# Designing a minibinder against a BrnT family toxin

The surface this binder covers combines an exposed strand edge with a neighboring helical patch of nonpolar and aromatic side chains, bordered by acidic residues. It belongs to a bacterial BrnT family toxin, and the binder is an 84-residue miniprotein. All structures here are computer models, and every effect on binding is predicted from them rather than measured.

Target sequence: MEVEFDEVKRQQNIDKHGIDLLYGALIFDGLTVEAPDTRNDYGEDRIVAIGFVDDLCIVTVYVQRGSVIRLISTRKGGRRDRRKYEEAISRRGAGA

Starting binder: MKKLKEKRPIVMLDGNKILLFGSLEIFEDGTARFRNYPAKRISDSVFEIETDKFTVEIDIEKKEFKPLGEKLKPSGSNKVVELN

Predicted complex (target, then binder):
Amino acid sequence: MEVEFDEVKRQQNIDKHGIDLLYGALIFDGLTVEAPDTRNDYGEDRIVAIGFVDDLCIVTVYVQRGSVIRLISTRKGGRRDRRKYEEAISRRGAGA
Amino acid sequence: MKKLKEKRPIVMLDGNKILLFGSLEIFEDGTARFRNYPAKRISDSVFEIETDKFTVEIDIEKKEFKPLGEKLKPSGSNKVVELN
Repeated sequence: MEVEFDEVKRQQNIDKHGIDLLYGALIFDGLTVEAPDTRNDYGEDRIVAIGFVDDLCIVTVYVQRGSVIRLISTRKGGRRDRRKYEEAISRRGAGA
Repeated sequence: MKKLKEKRPIVMLDGNKILLFGSLEIFEDGTARFRNYPAKRISDSVFEIETDKFTVEIDIEKKEFKPLGEKLKPSGSNKVVELN
């Protein structure tokens, strides 16, 4: 997996979310819950990923282009994000 | 039973590409690890990390890295970013 980013987007992410965009890469070392971002037609295939860095829930949005992913945004996850993660993980055990 | 002293999230950059990411773990006995790779502590701020693809020396104070051997050949700036 090759990961890239835009330095301008990185600065915007700090200004908007108070967290470095690159923090989003760290969640891919572990288990992630991912879904297509269908909120708007972006003209590109954005994916929303929920994961953890230690005890910190992280939500990152990225675009997949072949074998390369490009980080778009990163934020701390809230209670709804944590619940979505937990529900997706537990769904495997509940006979889905 | 090793006791963890520090855990420092680090990203290694070549321009706009992430070459390596993970946590540098420093244990109370002075040993270190980067994710699941061994890390040899060279000095207070300098660590040698041997991955399955390349070996690199990182300096967490100068925030730079240096490839060791010929397997890793960065094309731009060699930056280490510590996340918090």

In the starting model, binder Asn16 and Ile18 form backbone hydrogen bonds with target Phe5 and Val3, respectively. Binder Phe21 and Leu83 cover the helical patch, while binder Lys7 and Arg35 form salt bridges with target Asp54 and Asp29.

Substitutions are always in the binder. Each variant is compared with the parent sequence, meaning the best design up to that point, and is set aside unless stated otherwise.

## Variant 1: V11I/L13E

What happens when the binder's first strand takes a larger branched residue and an acid?

Result: Predicted binding is weaker. Binder Glu13 gains a salt bridge with target Arg10, but gives up leucine's packing against target Phe5 and Leu22 and sits near the like-charged Glu7. These costs probably outweigh binder Ile11's added contact with target Leu26.

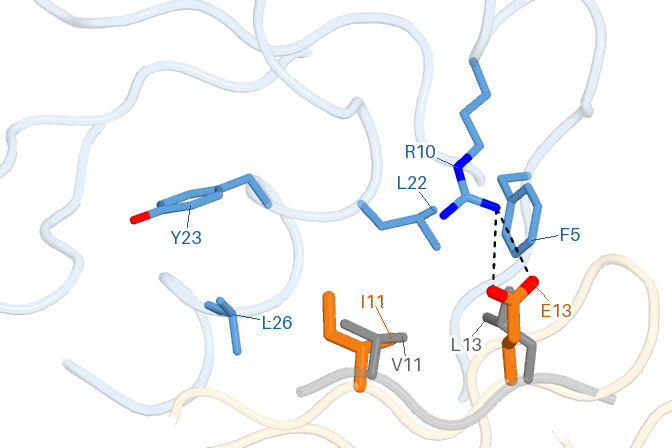
L13E and V11I near target Phe5, Arg10, Leu22 and Leu26, with old side chains gray, new ones orange and target residues blue. The close-ups each come from a single predicted structure, whose polar contacts are dashed; some don't hold up in repeat predictions, and the text doesn't count them.

## Variant 2: P9W/I18K

How do tryptophan in the first strand and lysine in the second affect the complex?

Result: The modelled interaction gets far weaker, and no reliable binding arrangement emerges. Binder Pro9 only grazes the target in the parent sequence, whereas Ile18 nestles against target Val3, Phe5 and Leu22. Burying a charge there is a plausible cause, though the bulky tryptophan may contribute.

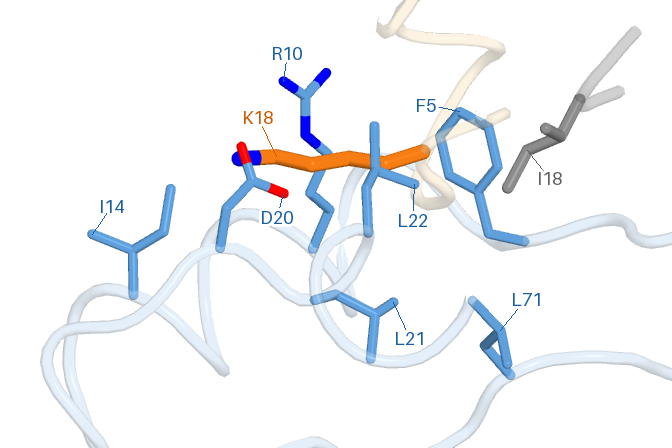
I18K overlaid on the parent's pose, near target Phe5, Leu22 and Leu71.

## Variant 3: M12L/L83W

What follows from leucine in the first strand and tryptophan in the last?

Result: This variant is predicted to bind more tightly and becomes the parent sequence. Binder Trp83 keeps leucine's contacts with target Asp20, Leu22, Tyr23 and Leu26 and adds a hydrogen bond to Asp20, although binder Val11 loses its packing against Leu22. Binder position 12 makes no lasting contact, so the broad indole ring is the likelier contributor.

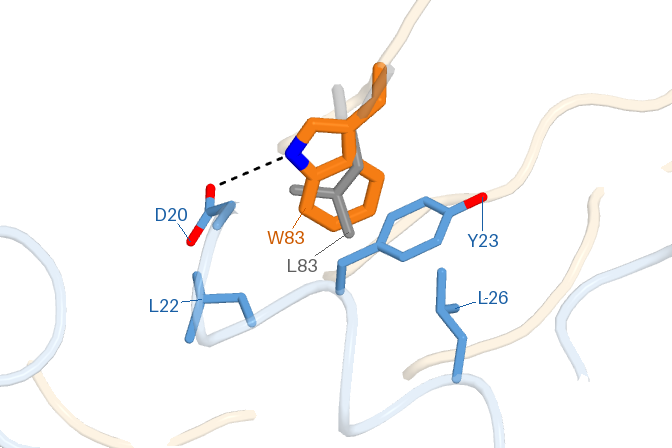
L83W beside target Asp20, Leu22, Tyr23 and Leu26.

## Variant 4: F21W/W83N

How does the binder fare with a larger ring at 21 and a small amide at 83?

Result: The pair is computed to be strongly unfavorable. Binder Asn83 hydrogen-bonds to and rests against target Tyr23 but abandons Asp20, Leu22 and Leu26. Binder Trp21 gains target Val3 and a hydrogen bond to the Ala25 backbone while losing Phe28 and Asp29. Poorer coverage of the helical patch probably dominates.

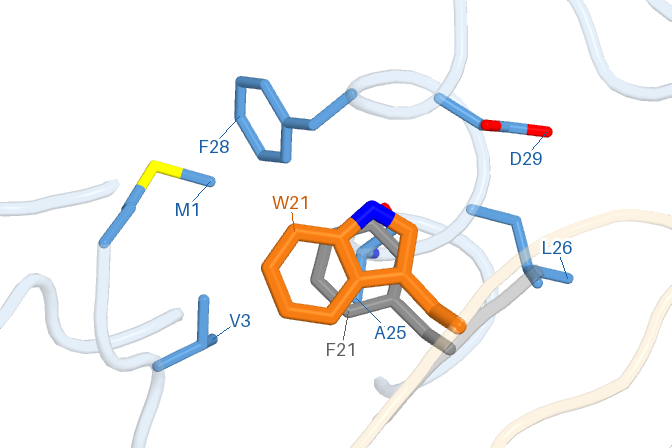
F21W among target Met1, Val3, Ala25, Leu26, Phe28 and Asp29.

## Variant 5: K7D/I18L

What does a charge reversal in the first strand do alongside an isomer swap in the second?

Result: Predicted binding is much weaker, with no dependable placement of the binder. An acid replaces binder Lys7, the salt-bridge partner of target Asp54, so attraction may turn to repulsion. Binder Leu18 also changes the shape offered to target Val3, Phe5 and Leu22, and this variant cannot separate the effects.

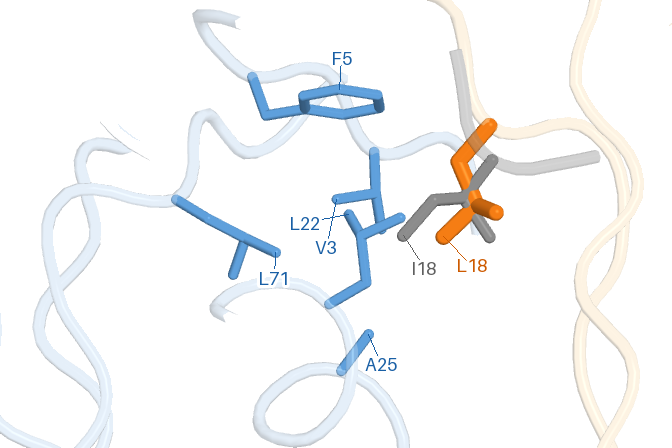
I18L near target Val3, Phe5 and Leu22.

## Variant 6: F21V/R35K

What is the effect of valine in the second strand and a different basic residue in a loop?

Result: The modelled interaction gets weaker. Binder Lys35 preserves the salt bridge with target Asp29, which points to position 21. Valine there still meets target Ala25 and Leu26 but lacks phenylalanine's reach to Met1, Phe28 and Asp29.

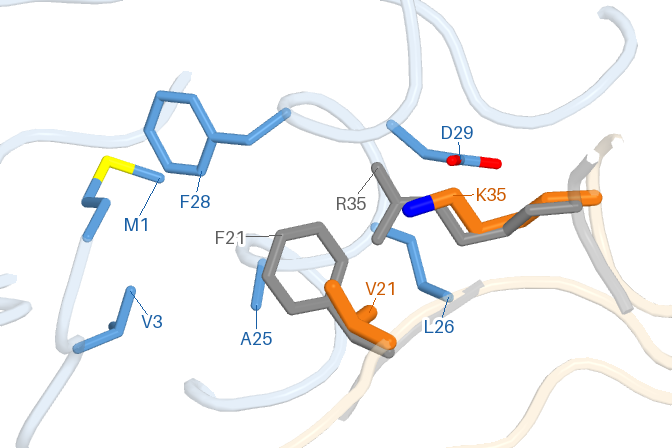
F21V and R35K with target Met1, Ala25, Leu26, Phe28 and Asp29.

## Variant 7: N16I/F21I

How does isoleucine serve at both loop position 16 and strand position 21?

Result: The variant is predicted to bind far more weakly, and its position on the target is uncertain. Losing the binder's Phe21 ring may uncover the helical patch, while a branched residue at 16 may strain the loop that hydrogen-bonds to target Phe5.

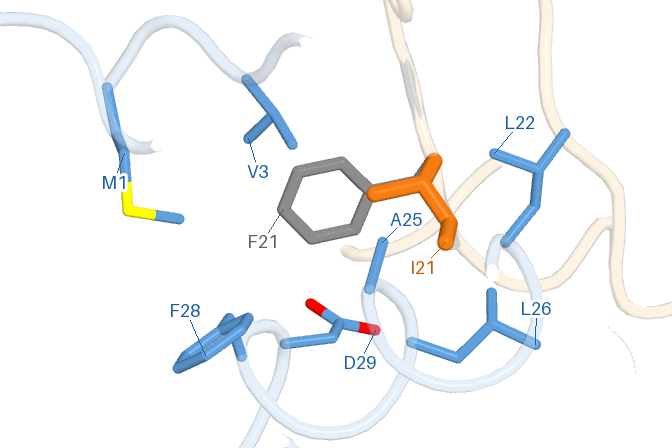
F21I overlaid on the parent's pose, near target Ala25, Leu26 and Phe28.

## Variant 8: I10V/W83L

What if position 83 returns to leucine while the first strand loses a methyl group?

Result: The change is computed to be unfavorable. Binder Leu83 touches the same target residues as tryptophan but cannot hydrogen-bond to Asp20, and binder Phe21 slips away from target Asp29. Binder position 10 only brushes target Leu26 either way, so losing the indole seems the likelier cause.

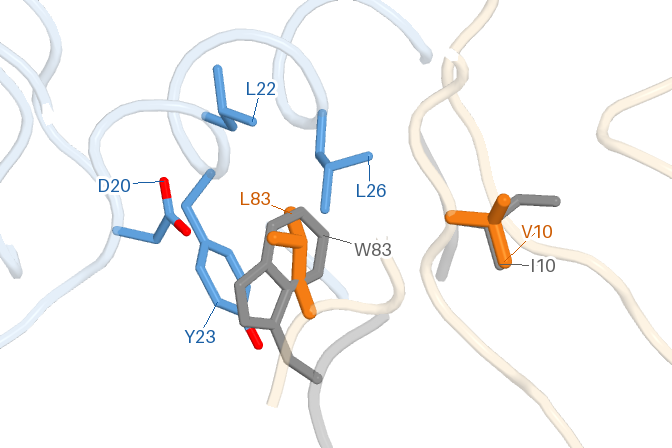
W83L and I10V with target Asp20, Leu22, Tyr23 and Leu26.

## Variant 9: V11W/N16W

What comes of tryptophans in the first strand and the loop after it?

Result: Predicted binding is far weaker, and the model settles on no trustworthy complex. In the parent sequence, binder Val11 skims target Leu22 and Leu26, and binder Asn16 bonds to the backbone of target Phe5. Either large ring might crowd the interface or disturb the binder's fold.

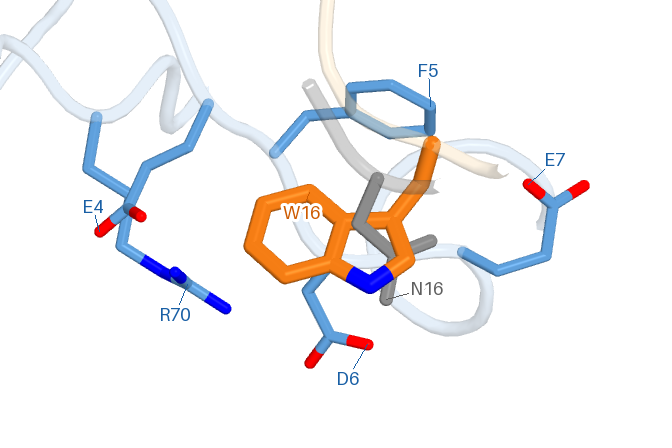
N16W overlaid on the parent's pose, near target Glu4, Phe5 and Glu7.

## Variant 10: N16D/S77L

How do an acid in one binder loop and leucine in another affect binding?

Result: This design is predicted to bind more weakly. Binder Asp16 keeps the backbone hydrogen bond with target Phe5 but brings negative charge near target Glu7. Repulsion is a reasonable inference, since binder position 77 has no consistent partner.

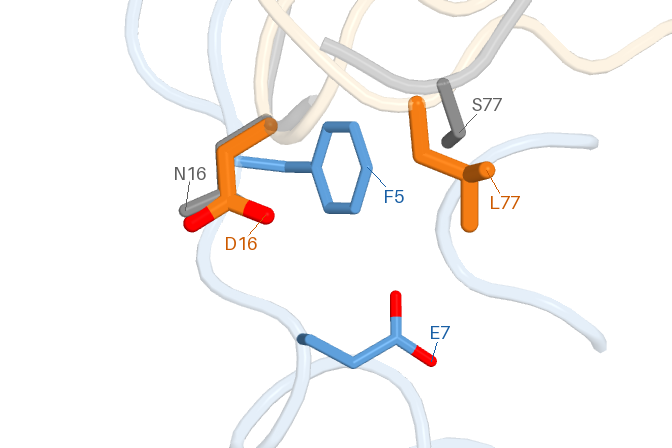
N16D and S77L, shown with target Phe5 and Glu7.

## Variant 11: I18A/W83F

What happens when strand positions 18 and 83 both shrink but stay nonpolar?

Result: The modelled interaction weakens. Binder Ala18 retains its backbone bond and packing with target Val3 but no longer reaches Phe5 or Leu22. Binder Phe83 keeps its packing without the hydrogen bond to target Asp20. Either loss may matter, and shifted contacts at binder Asn16 and Phe21 apparently do not compensate.

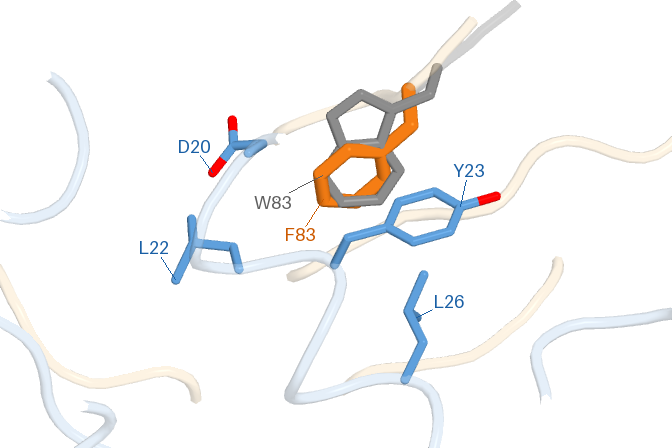
W83F beside target Asp20, Leu22, Tyr23 and Leu26.

## Variant 12: L19I/N78Q

What do conservative substitutions in the second and last strands do?

Result: Predicted binding is stronger, and both substitutions enter the parent sequence. Neither position steadily touches the target before or after, so the contacts do not explain the gain.

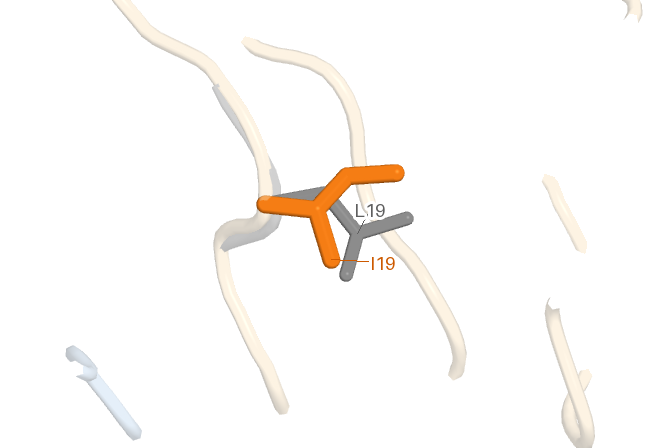
L19I, with no target residue close enough to show.

## Variant 13: S77Q/E82V

How does the binder respond to glutamine in a loop and valine in its last strand?

Result: The pair is computed to be favorable and is carried forward. Neither site holds a lasting target contact, and binder Trp83 even loses its hydrogen bond to target Asp20. Valine's preference for strands might help the fold, but the interface offers no explanation.

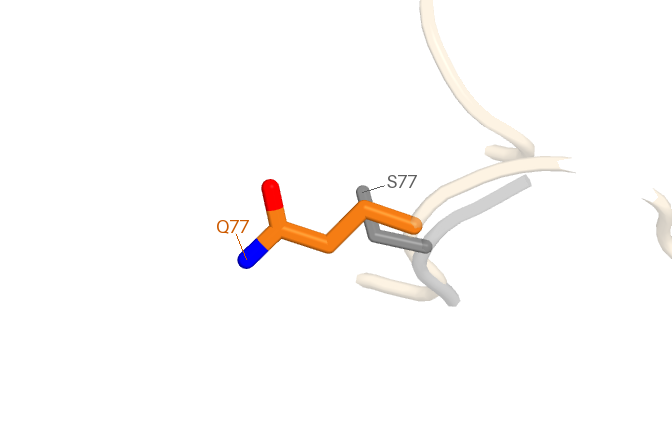
S77Q, with no target residue within drawing range.

## Variant 14: N16D/W83I

What results from aspartate at loop position 16 together with isoleucine at 83?

Result: The modelled interaction gets much weaker. Binder Ile83 holds only target Tyr23, losing Asp20, Leu22 and Leu26, while binder Asp16 keeps its backbone bond and packs against target Phe5. Binder Val11 and Val81 pick up nonpolar contacts, apparently too little to replace the ring.

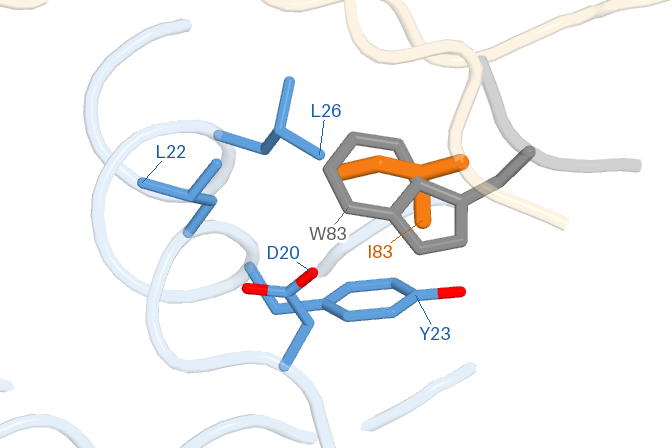
W83I near target Asp20, Leu22, Tyr23 and Leu26.

## Variant 15: Q78N/W83L

What if two positions in the last strand revert to their starting residues?

Result: Predicted binding is far weaker. Binder Leu83 loses target Leu26, despite new contacts from binder Val11, Val81 and Asn84 elsewhere on the patch. Binder Asn78 has no steady contact, but it undoes part of an earlier gain, so both reversions may contribute.

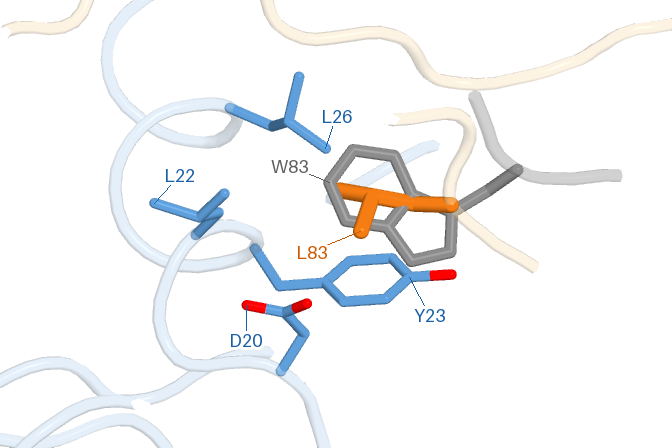
W83L facing target Asp20, Leu22, Tyr23 and Leu26.

## Variant 16: R35N/W83Y

How do a neutral amide at loop position 35 and tyrosine at 83 compare with the parent sequence?

Result: Predicted binding is about the same, so the parent sequence stays. Binder Asn35 replaces the salt bridge to target Asp29 with a hydrogen bond. Binder Tyr83 loses target Leu22 but covers Tyr23 and Leu26 and hydrogen-bonds to Asp20, suggesting that another ring with a donor can stand in for tryptophan.

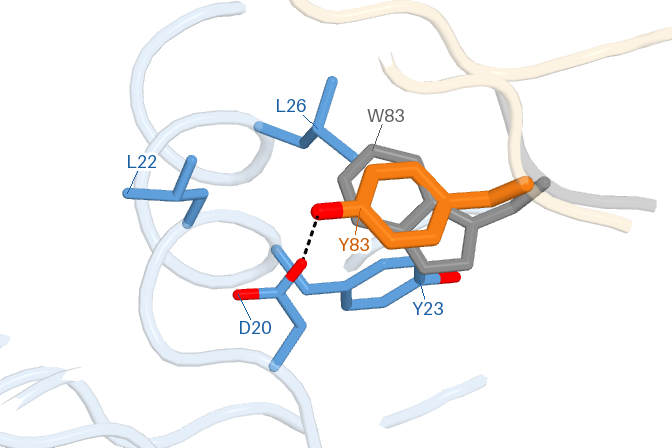
W83Y beside target Asp20, Leu22, Tyr23 and Leu26.

## Variant 17: I18L/F21Y

What do an isomer swap and an added hydroxyl do in the second strand?

Result: The modelled interaction is essentially unchanged. Binder Leu18 reproduces isoleucine's contacts, which casts suspicion on K7D in variant 5. Binder Tyr21 gives up target Leu26, Phe28 and Asp29 but gains Val3 and a hydrogen bond to the Met1 backbone, possibly an even trade.

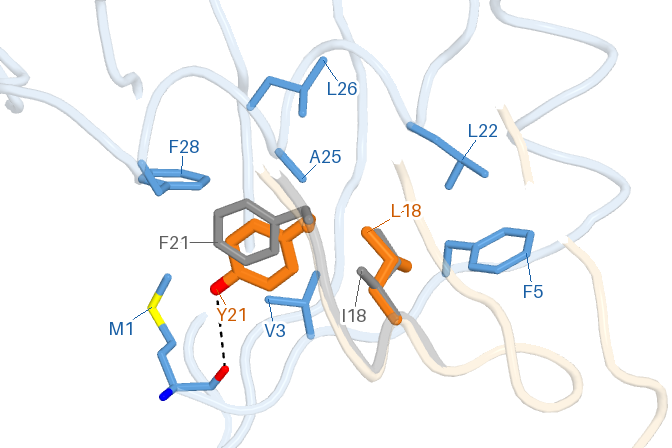
F21Y and I18L among target Met1, Val3, Phe5, Leu22 and Ala25.

## Variant 18: N16Y/R35F

How do aromatic residues behave in two of the binder's loops?

Result: The pair is computed to be roughly neutral. Binder Tyr16 keeps the backbone bond and adds packing against target Phe5 and Glu7, so bulk alone is not excluded here. Binder Phe35 lies against target Asp29 without a salt bridge. The effects may be small or may cancel.

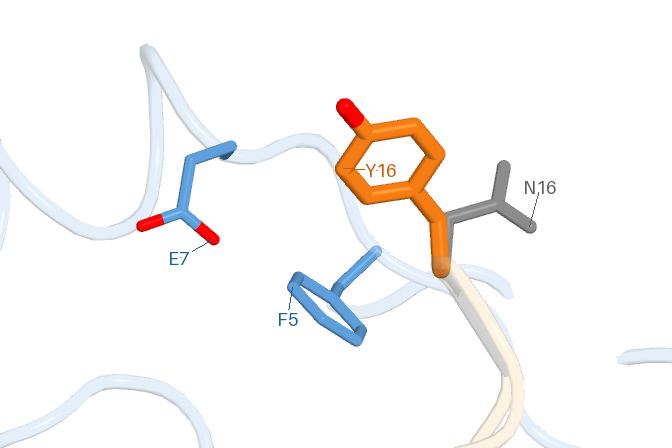
N16Y next to target Phe5 and Glu7.

## Variant 19: K17V/R35Y

What happens when strand position 17 and loop position 35 lose their positive charges?

Result: Predicted binding hardly moves. Binder Val17 rests against target Glu2, whereas lysine only skims the target's edge strand. Binder Tyr35 maintains contact with target Asp29, again suggesting that this salt bridge is dispensable.

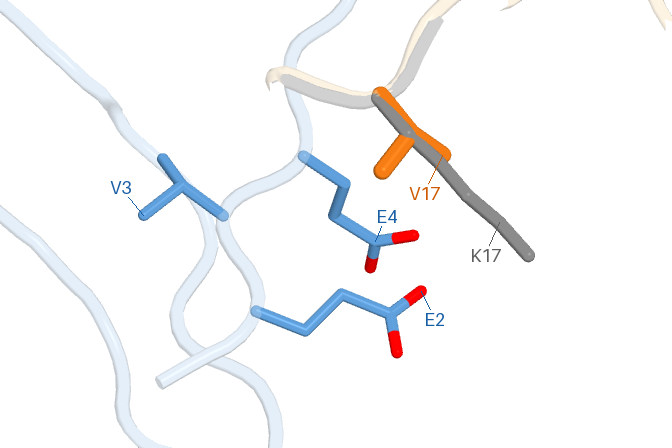
K17V near target Glu2, Val3 and Glu4.

## What this target wants from a binder

The best design is variant 13, which carries M12L/L19I/S77Q/N78Q/E82V/L83W. It is predicted to bind far more tightly than the starting binder, with a confidently modelled interface.

Final binder: MKKLKEKRPIVLLDGNKIILFGSLEIFEDGTARFRNYPAKRISDSVFEIETDKFTVEIDIEKKEFKPLGEKLKPSGQQKVVVWN

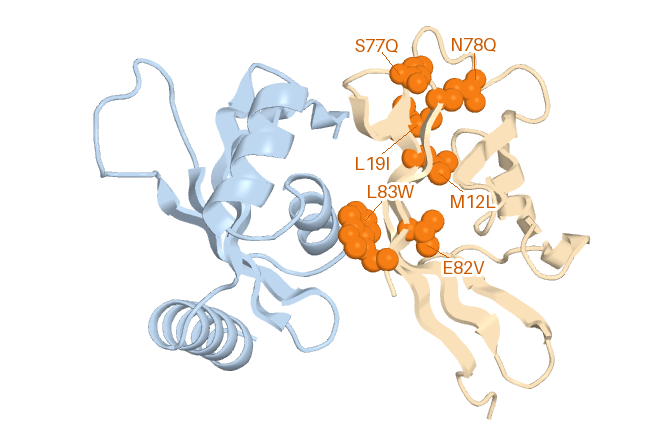
The final complex, with the target pale blue, the binder pale orange and side chains that differ from the start as orange spheres.

The predictions favor backbone pairing from binder positions 16 and 18 to target Phe5 and Val3, supported by leucine at 13 and isoleucine or leucine at 18 against target Phe5 and Leu22. Over the helical patch they favor aromatic binder residues: phenylalanine or tyrosine at 21, and tryptophan or tyrosine at 83. Binder Lys7 appears worth keeping opposite target Asp54, whereas binder position 35 accepts polar or aromatic replacements.

The models disfavor acids at binder positions 7, 13 and 16, lysine or alanine at 18, and nonaromatic residues at 21 and 83. Designs with tryptophan at 9, 11 or 16, or isoleucine at 16, also fare poorly, while substitutions away from the interface can improve predicted binding. Because every variant changes two residues, these preferences for individual positions remain inferences.